Q: The target is the protein-tyrosine-phosphatase MKP1 from Arabidopsis thaliana: ECSKVADHIYVGGDAVAKDKSILKNNGITHILNCVGFICPEYFKSDFCYRSLWLQDSPSEDITSILYDVFDYFEDVREQSGRIFVHCCQGVSRSTSLVIAYLMWREGQSFDDAFQYVKSARGIADPNMGFACQLLQCQKRVHA

The starting antibody Fv, numbered sequentially along each chain, is: VH: EVQLVESGGGLVQPGRSLRLSCTASGFTFGDYAMDWVRQAPGKGLEWVAEIRSKAHWYMTYYAESVKGRFTISRDDSKSIVYLQMNSLRTEDTALYYCTRERYFQYYFDYWGKGTTVTVSS VL: DIQMTQSPSSVSASVGDRVTITCRASQSIKNYLNWYQQKPGKAPKLLIYKASSLQSGVPSRFSGSGSGTDFTLTISSLQPEDFASYFCQQGDNLPWTFGGGTKVEME

Predicted starting complex, target first:
């Protein structure tokens, strides 16, 4: 359930987030916890943790934190690290952030980035609000 | 230019309260996390509290030594961060700095001049 | 909590000397190590962030290196304005913690 969705980015749910051996076996150095109000930082002595407090709701604004997330993904890449991005099930919140990153970093359309992530993690399914938000900000992130 | 100006320090007896303020200018205040860092006379630096921006849910964090006694808050419309300090102890005596923080890399790139809090009987 | 240990606690040096200060973390902090300078009676000033990145306006005689647990701040040729205290700080995980400081003073 730990999916490699980009060169240095892995996605999964809380079950993987709790499992130090899966994280270590994948060479994880950094964790982005999208659900800080639910999931604690399980292994602070082993991994760098950064947290967000995203609800899986169409009304949740993800666009306001995107550039902070992009900077963090780039920081991890520049250090030759590997980042594990998780929410509860690894379906909507975490995958939406990776889709946005691919749109920004690679210049991909929302549809192409989504298909790329979905090919690596078949259960990837951003909620309608996140999908709409990413479609609406596509011009901004490509600029 | 970025400026952070602290105020509200003073001499108080143990068990009393003070509220510190830090007025910010020269940057988009609402985009940044803000922190308090203190320095006891002749001693090193100790992080005290952090409040994140609206985009980061105004989340707050506290050093264990002040948790339950201190409350950090902010008013983005006035570009002010506050530190409400209750149940003050002599070991809270320090120069209190307001600092600006960079997200996810967590360094303090601008510091105010500080405001002195002295807690003694 | 991540303990930050600085050494030496003080160093006596002359203008023109190469000064090296070390900082050790109790666990890996990747590259999330920052350095600050504090002159007497003044607020700290950021010198270096993320182990080796020089803050804007900081002279190139300051440099930082290291990753993981062991970090070094180097002043290649000490100037009169560099007599100050220096602090490291980790940004890996809460709570944010500082080293005990190193005072660089005139020999």

A: Every structure and outcome here is a computed prediction, with no measured affinity behind it.

Q: What does light lysine 30 to glutamine do?

A: It ranks far worse than the start. Light Lys30 rests against target Cys48, and with the shorter, neutral glutamine the antibody has no reliable placement. Length or charge may matter here.

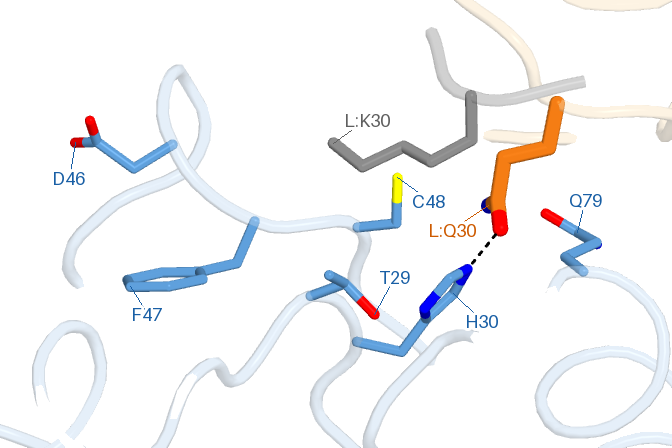
Light lysine 30 to glutamine near target His30, Phe47 and Cys48, with the old side chain gray, the new one orange and target residues blue. Each close-up shows one of several predicted models, with close polar atoms joined by dashes; the discussion ignores those that don't recur across predictions.

Q: And light tyrosine 32 to aspartate?

A: The calculation strongly disfavors it. Light Tyr32 hydrogen-bonds to target His30, Asp75 and Gln79 and lies against Cys48. The variant's pose is uncertain, but aspartate probably cannot span those partners and may repel Asp75.

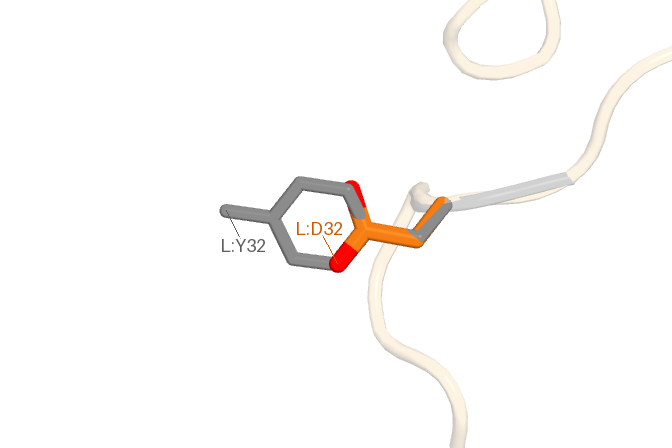
Light tyrosine 32 to aspartate, with the old binder overlaid on the new pose and no target residue near enough to draw.

Q: How about light lysine 30 to asparagine?

A: This comes out far behind in the prediction. No dependable pose shows what replaces lysine's contact with target Cys48. Like glutamine, asparagine gives up both reach and charge.

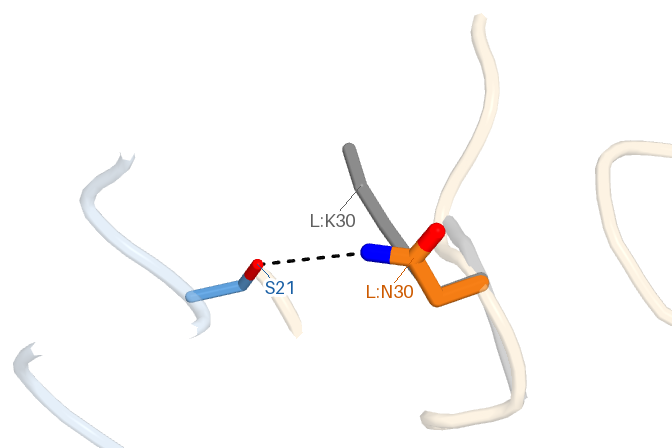
Light lysine 30 to asparagine near target Ser21, with the old binder overlaid on the new pose.

Q: What about light lysine 30 to arginine?

A: It ranks better and becomes the best design so far. Arginine keeps the contact with target Cys48, adds packing against His30 and Phe47, and hydrogen-bonds to the Asp46 backbone. Its flat guanidinium group plausibly helps by offering more surface and more donors while staying positive.

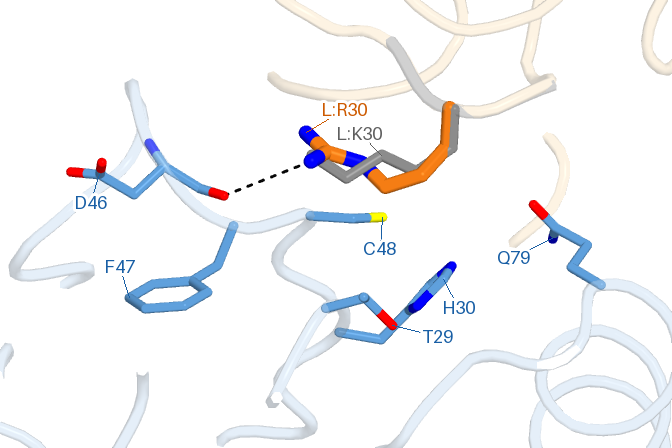
Light lysine 30 to arginine beside target His30, Asp46, Phe47 and Cys48.

Q: What follows from heavy histidine 56 to tyrosine with light leucine 94 to threonine?

A: The pair is slightly superior by the score, and both carry forward. Heavy Tyr56 retains histidine's packing on target Ile65 and hydrogen bond to Asp68, and also reaches Leu52. Light Thr94 keeps a backbone bond to target Lys44 and adds one through its hydroxyl.

Elsewhere, heavy Arg52 gains a bond to the target Ser51 backbone, while light Arg30 loses its bond to target Asp46 and some heavy-chain packing goes. Neither edit can be credited alone.

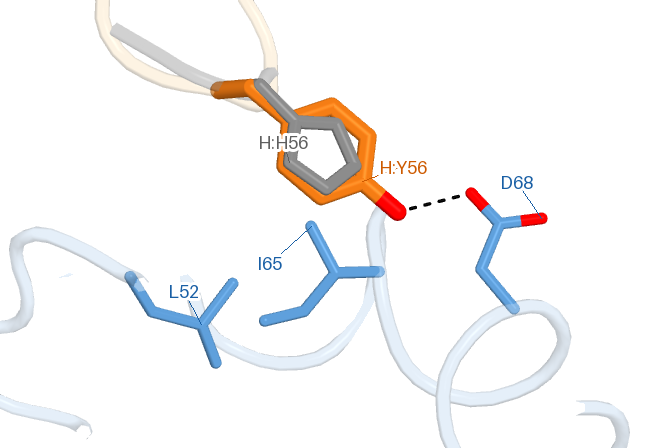
Heavy histidine 56 to tyrosine beside target Leu52, Ile65 and Asp68.

Q: Suppose heavy methionine 59 to valine joins light tyrosine 32 to leucine and light lysine 50 to tyrosine?

A: That design is far inferior by the score, and its docking is uncertain. Beforehand, heavy Met59 touches target Trp53, and light Lys50 forms a salt bridge with target Asp75. Removing that charge along with the hydroxyl of light Tyr32 could undo the polar network around Asp75, though the edits are not separated.

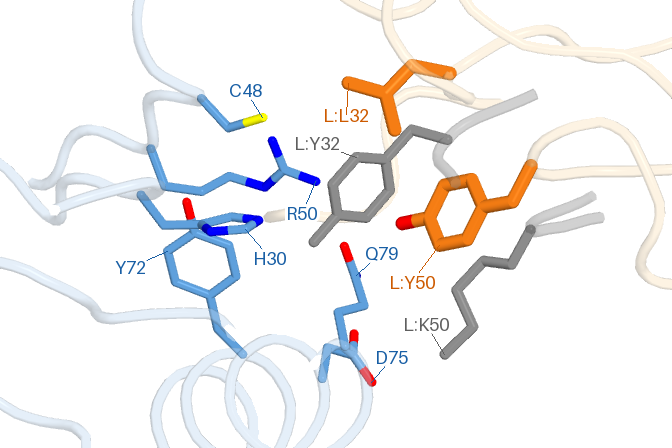
Light tyrosine 32 to leucine and lysine 50 to tyrosine near target His30, Asp75 and Gln79.

Q: And heavy tyrosine 56 to histidine with light arginine 30 to glutamine?

A: It ranks far worse than the best design so far. The contacts of heavy Tyr56 around target Asp68, and of light Arg30 with target His30 and Cys48, give way to an unreliable pose. Heavy His56 is tolerated earlier, whereas light Gln30 does badly alone, so glutamine is the likelier cause.

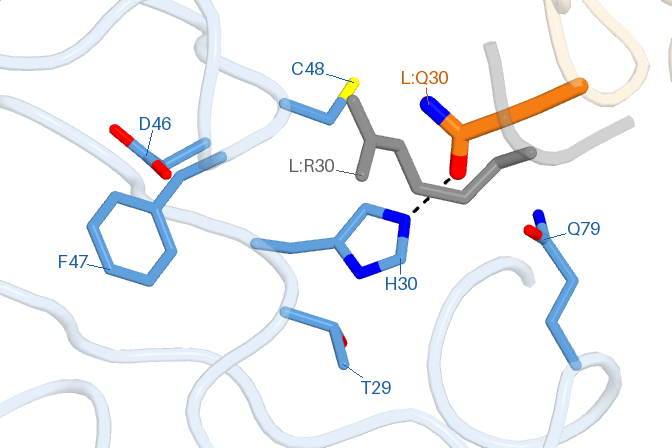
Light arginine 30 to glutamine near target His30, Cys48 and Gln79.

Q: How do heavy alanine 55 to asparagine and light aspartate 92 to phenylalanine fare?

A: They come out about level and are not kept. Either residue at heavy 55 only grazes target Ser64 and Ile65. Light Phe92 preserves the contact with target Cys48 and the backbone bond to Arg50, adding packing on Phe47. Other shifts may cancel: heavy Arg102 gains a salt bridge to target Asp68, but hydrogen bonds to target Ser51 and Glu60 disappear.

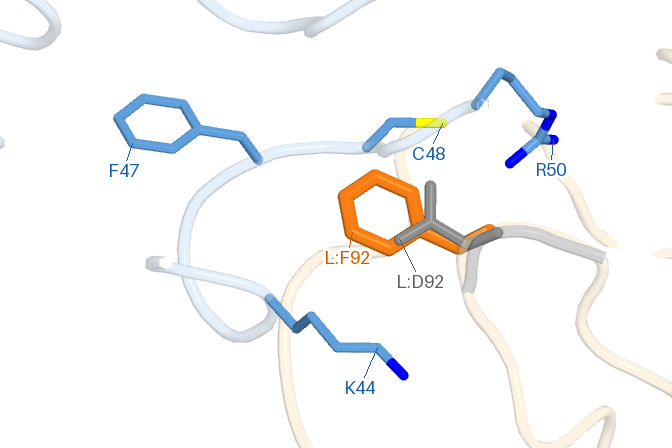
Light aspartate 92 to phenylalanine beside target Phe47, Cys48 and Arg50.

Q: What of heavy tyrosine 56 to histidine with light arginine 30 to tyrosine?

A: The prediction puts it far behind. Without a trustworthy pose, the fate of the old contacts around target Asp68 and His30 is unclear. A large neutral ring may be a poor substitute for arginine, although that edit is not isolated.

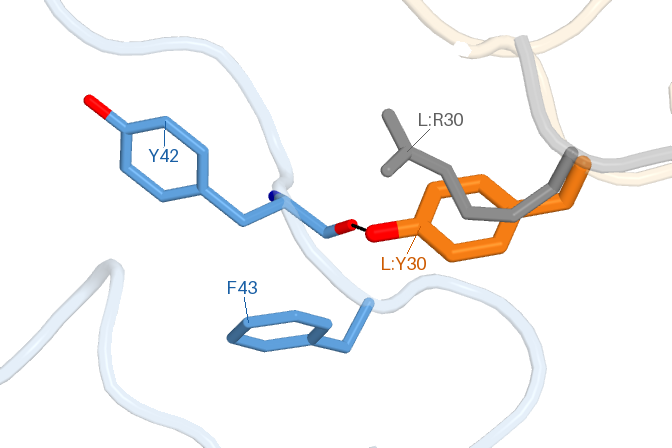
Light arginine 30 to tyrosine near target Tyr42 and Phe43, with the old binder overlaid on the new pose.

Q: In the light chain, what about arginine 30 to histidine, glycine 91 to glutamate and aspartate 92 to histidine?

A: Together they are disfavored by the calculation. Light His30 touches target Thr29 and His30 but lacks arginine's contact with Cys48. Light 91 and 92 still bond to target Arg50 through their backbones, while heavy Phe104 loses its own bond to it. These losses may contribute, but no single edit takes the blame.

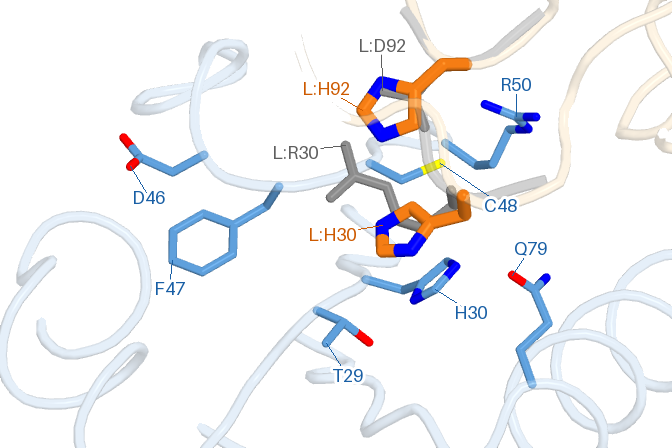
Light arginine 30 to histidine and aspartate 92 to histidine near target Thr29, His30, Cys48 and Arg50.

Q: And heavy tryptophan 57 to histidine, heavy methionine 59 to alanine and light aspartate 92 to tyrosine?

A: This comes out ahead, and all three enter the best design so far. Heavy His57 gives up packing on target Leu52 and Leu54 but keeps the hydrogen bonds to Glu60 and the Trp53 backbone. Heavy Ala59 still touches target Trp53, and heavy Tyr61 now hydrogen-bonds to it, perhaps because smaller neighbors leave room.

Light Tyr92 adds packing on target Phe47 and a bond to the Cys48 backbone, which phenylalanine does not make. Light Arg30 shifts from target Cys48 toward Thr29 and Gln79. The gain belongs to the combination.

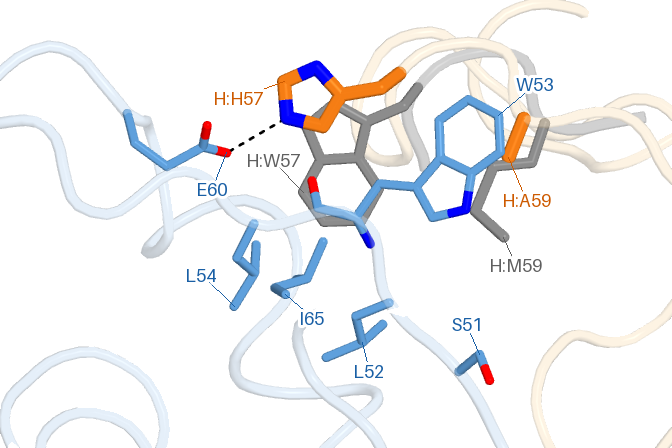
Heavy tryptophan 57 to histidine and methionine 59 to alanine beside target Leu52, Trp53 and Glu60.

Q: What happens with heavy tyrosine 56 to leucine, heavy phenylalanine 104 to isoleucine and light proline 95 to tryptophan?

A: The design ranks worse. Heavy Leu56 still meets target Leu52 and Ile65 but has no hydroxyl for Asp68. Heavy Ile104 keeps most of phenylalanine's contacts but misses target Val69. Light Trp95 lies against target Lys44, which proline hardly reaches, yet light Thr94 loses its backbone bond there. New bonds elsewhere to target Asp68 and Asp71 apparently do not compensate.

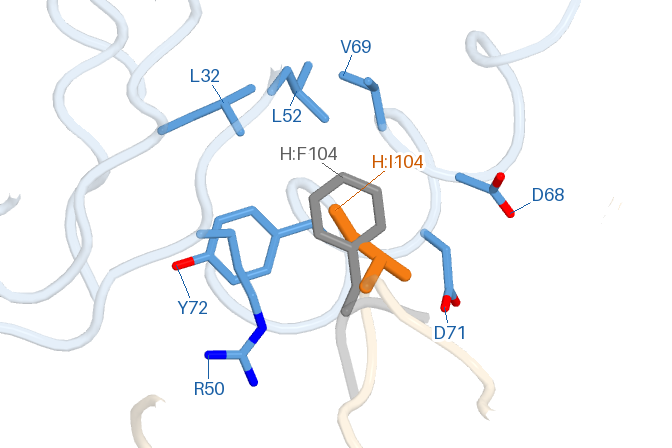
Heavy phenylalanine 104 to isoleucine among target Arg50, Asp68, Val69 and Tyr72.

Q: In the heavy chain, how about arginine 52 to aspartate, histidine 57 to tryptophan and alanine 59 to methionine?

A: By the score it is far inferior, with no credible pose. Heavy Trp57 and Met59 sit against target Trp53 in earlier designs, so suspicion falls on heavy Asp52. Its short, acidic side chain cannot donate arginine's hydrogen bond to the target Ser51 backbone.

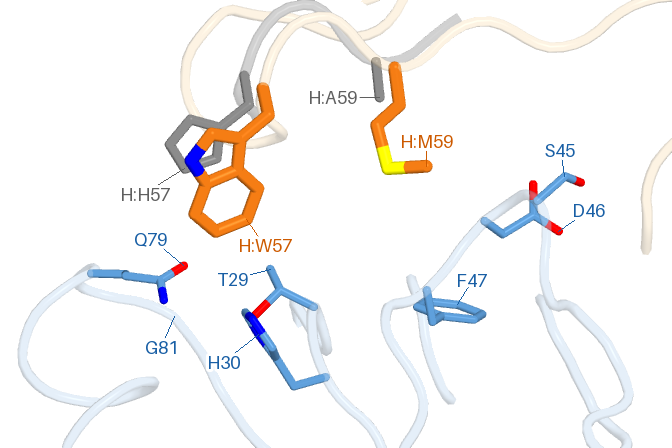
Heavy histidine 57 to tryptophan and alanine 59 to methionine near target His30, Asp46 and Phe47, with the old binder overlaid on the new pose.

Q: What does light tryptophan 96 to tyrosine do?

A: The ranking is essentially unchanged, and tryptophan stays. It only brushes target Arg50, and tyrosine makes no consistent contact, so little seems to depend on which ring is there.

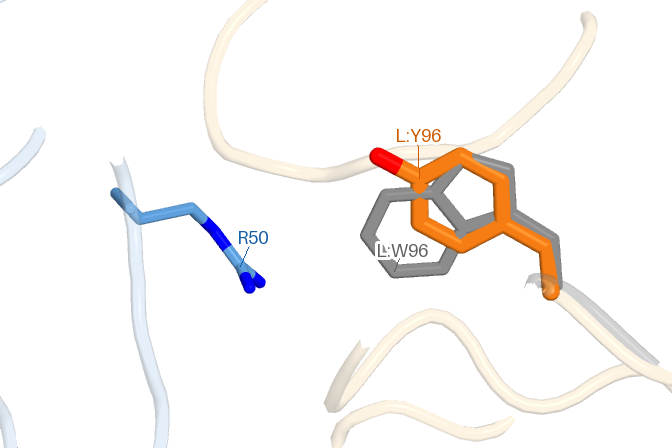
Light tryptophan 96 to tyrosine near target Arg50.

Q: And light asparagine 93 to isoleucine?

A: It falls behind in the prediction. Light Asn93 hydrogen-bonds to the backbones of target Lys44, Phe47 and Tyr49, whereas isoleucine merely leans on Lys44. The salt bridge from light Lys50 to target Asp75 also goes. This stretch of target backbone appears to need a polar partner.

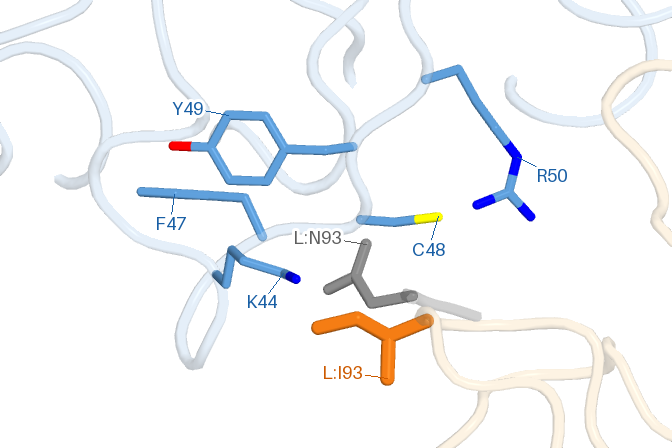
Light asparagine 93 to isoleucine beside target Lys44, Phe47 and Tyr49.

Q: Which design is best overall?

A: The one carrying heavy Tyr56, His57 and Ala59 with light Arg30, Tyr92 and Thr94. It ranks far better than the start, and its interface is confidently predicted. Its sequence is: VH: EVQLVESGGGLVQPGRSLRLSCTASGFTFGDYAMDWVRQAPGKGLEWVAEIRSKAYHYATYYAESVKGRFTISRDDSKSIVYLQMNSLRTEDTALYYCTRERYFQYYFDYWGKGTTVTVSS VL: DIQMTQSPSSVSASVGDRVTITCRASQSIRNYLNWYQQKPGKAPKLLIYKASSLQSGVPSRFSGSGSGTDFTLTISSLQPEDFASYFCQQGYNTPWTFGGGTKVEME

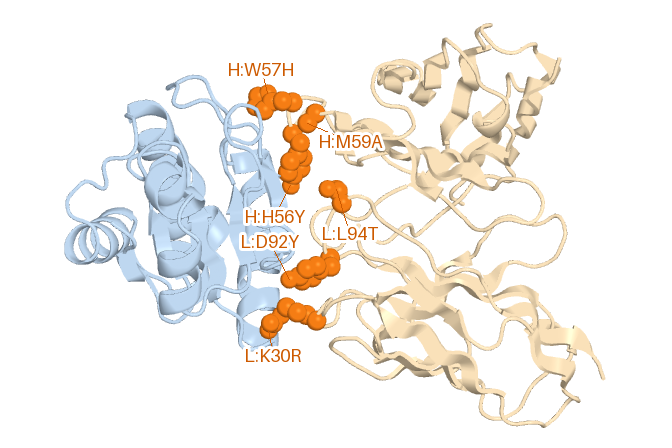
The whole final complex, with the target pale blue, the binder pale orange and side chains that differ from the start as orange spheres.

Q: What does this target want from a binder?

A: The predictions most clearly favor three light-chain residues: a long, positive arginine at 30 near target His30 and Gln79, a tyrosine at 32 linking target His30, Asp75 and Gln79, and an asparagine at 93 for the target backbone. Light Lys50 pairs with target Asp75, while the backbones of light 91, light 92 and heavy Phe104 hold target Arg50.

Less certainly, since the edits come in groups, they favor hydroxyl-bearing residues at light 92, light 94 and heavy 56, a compact polar ring at heavy 57, a small residue at heavy 59, arginine at heavy 52 and an aromatic at heavy 104. They disfavor neutral amides at light 30, aspartate at light 32 and probably heavy 52, and aliphatic replacements for the side chains that supply these hydrogen bonds.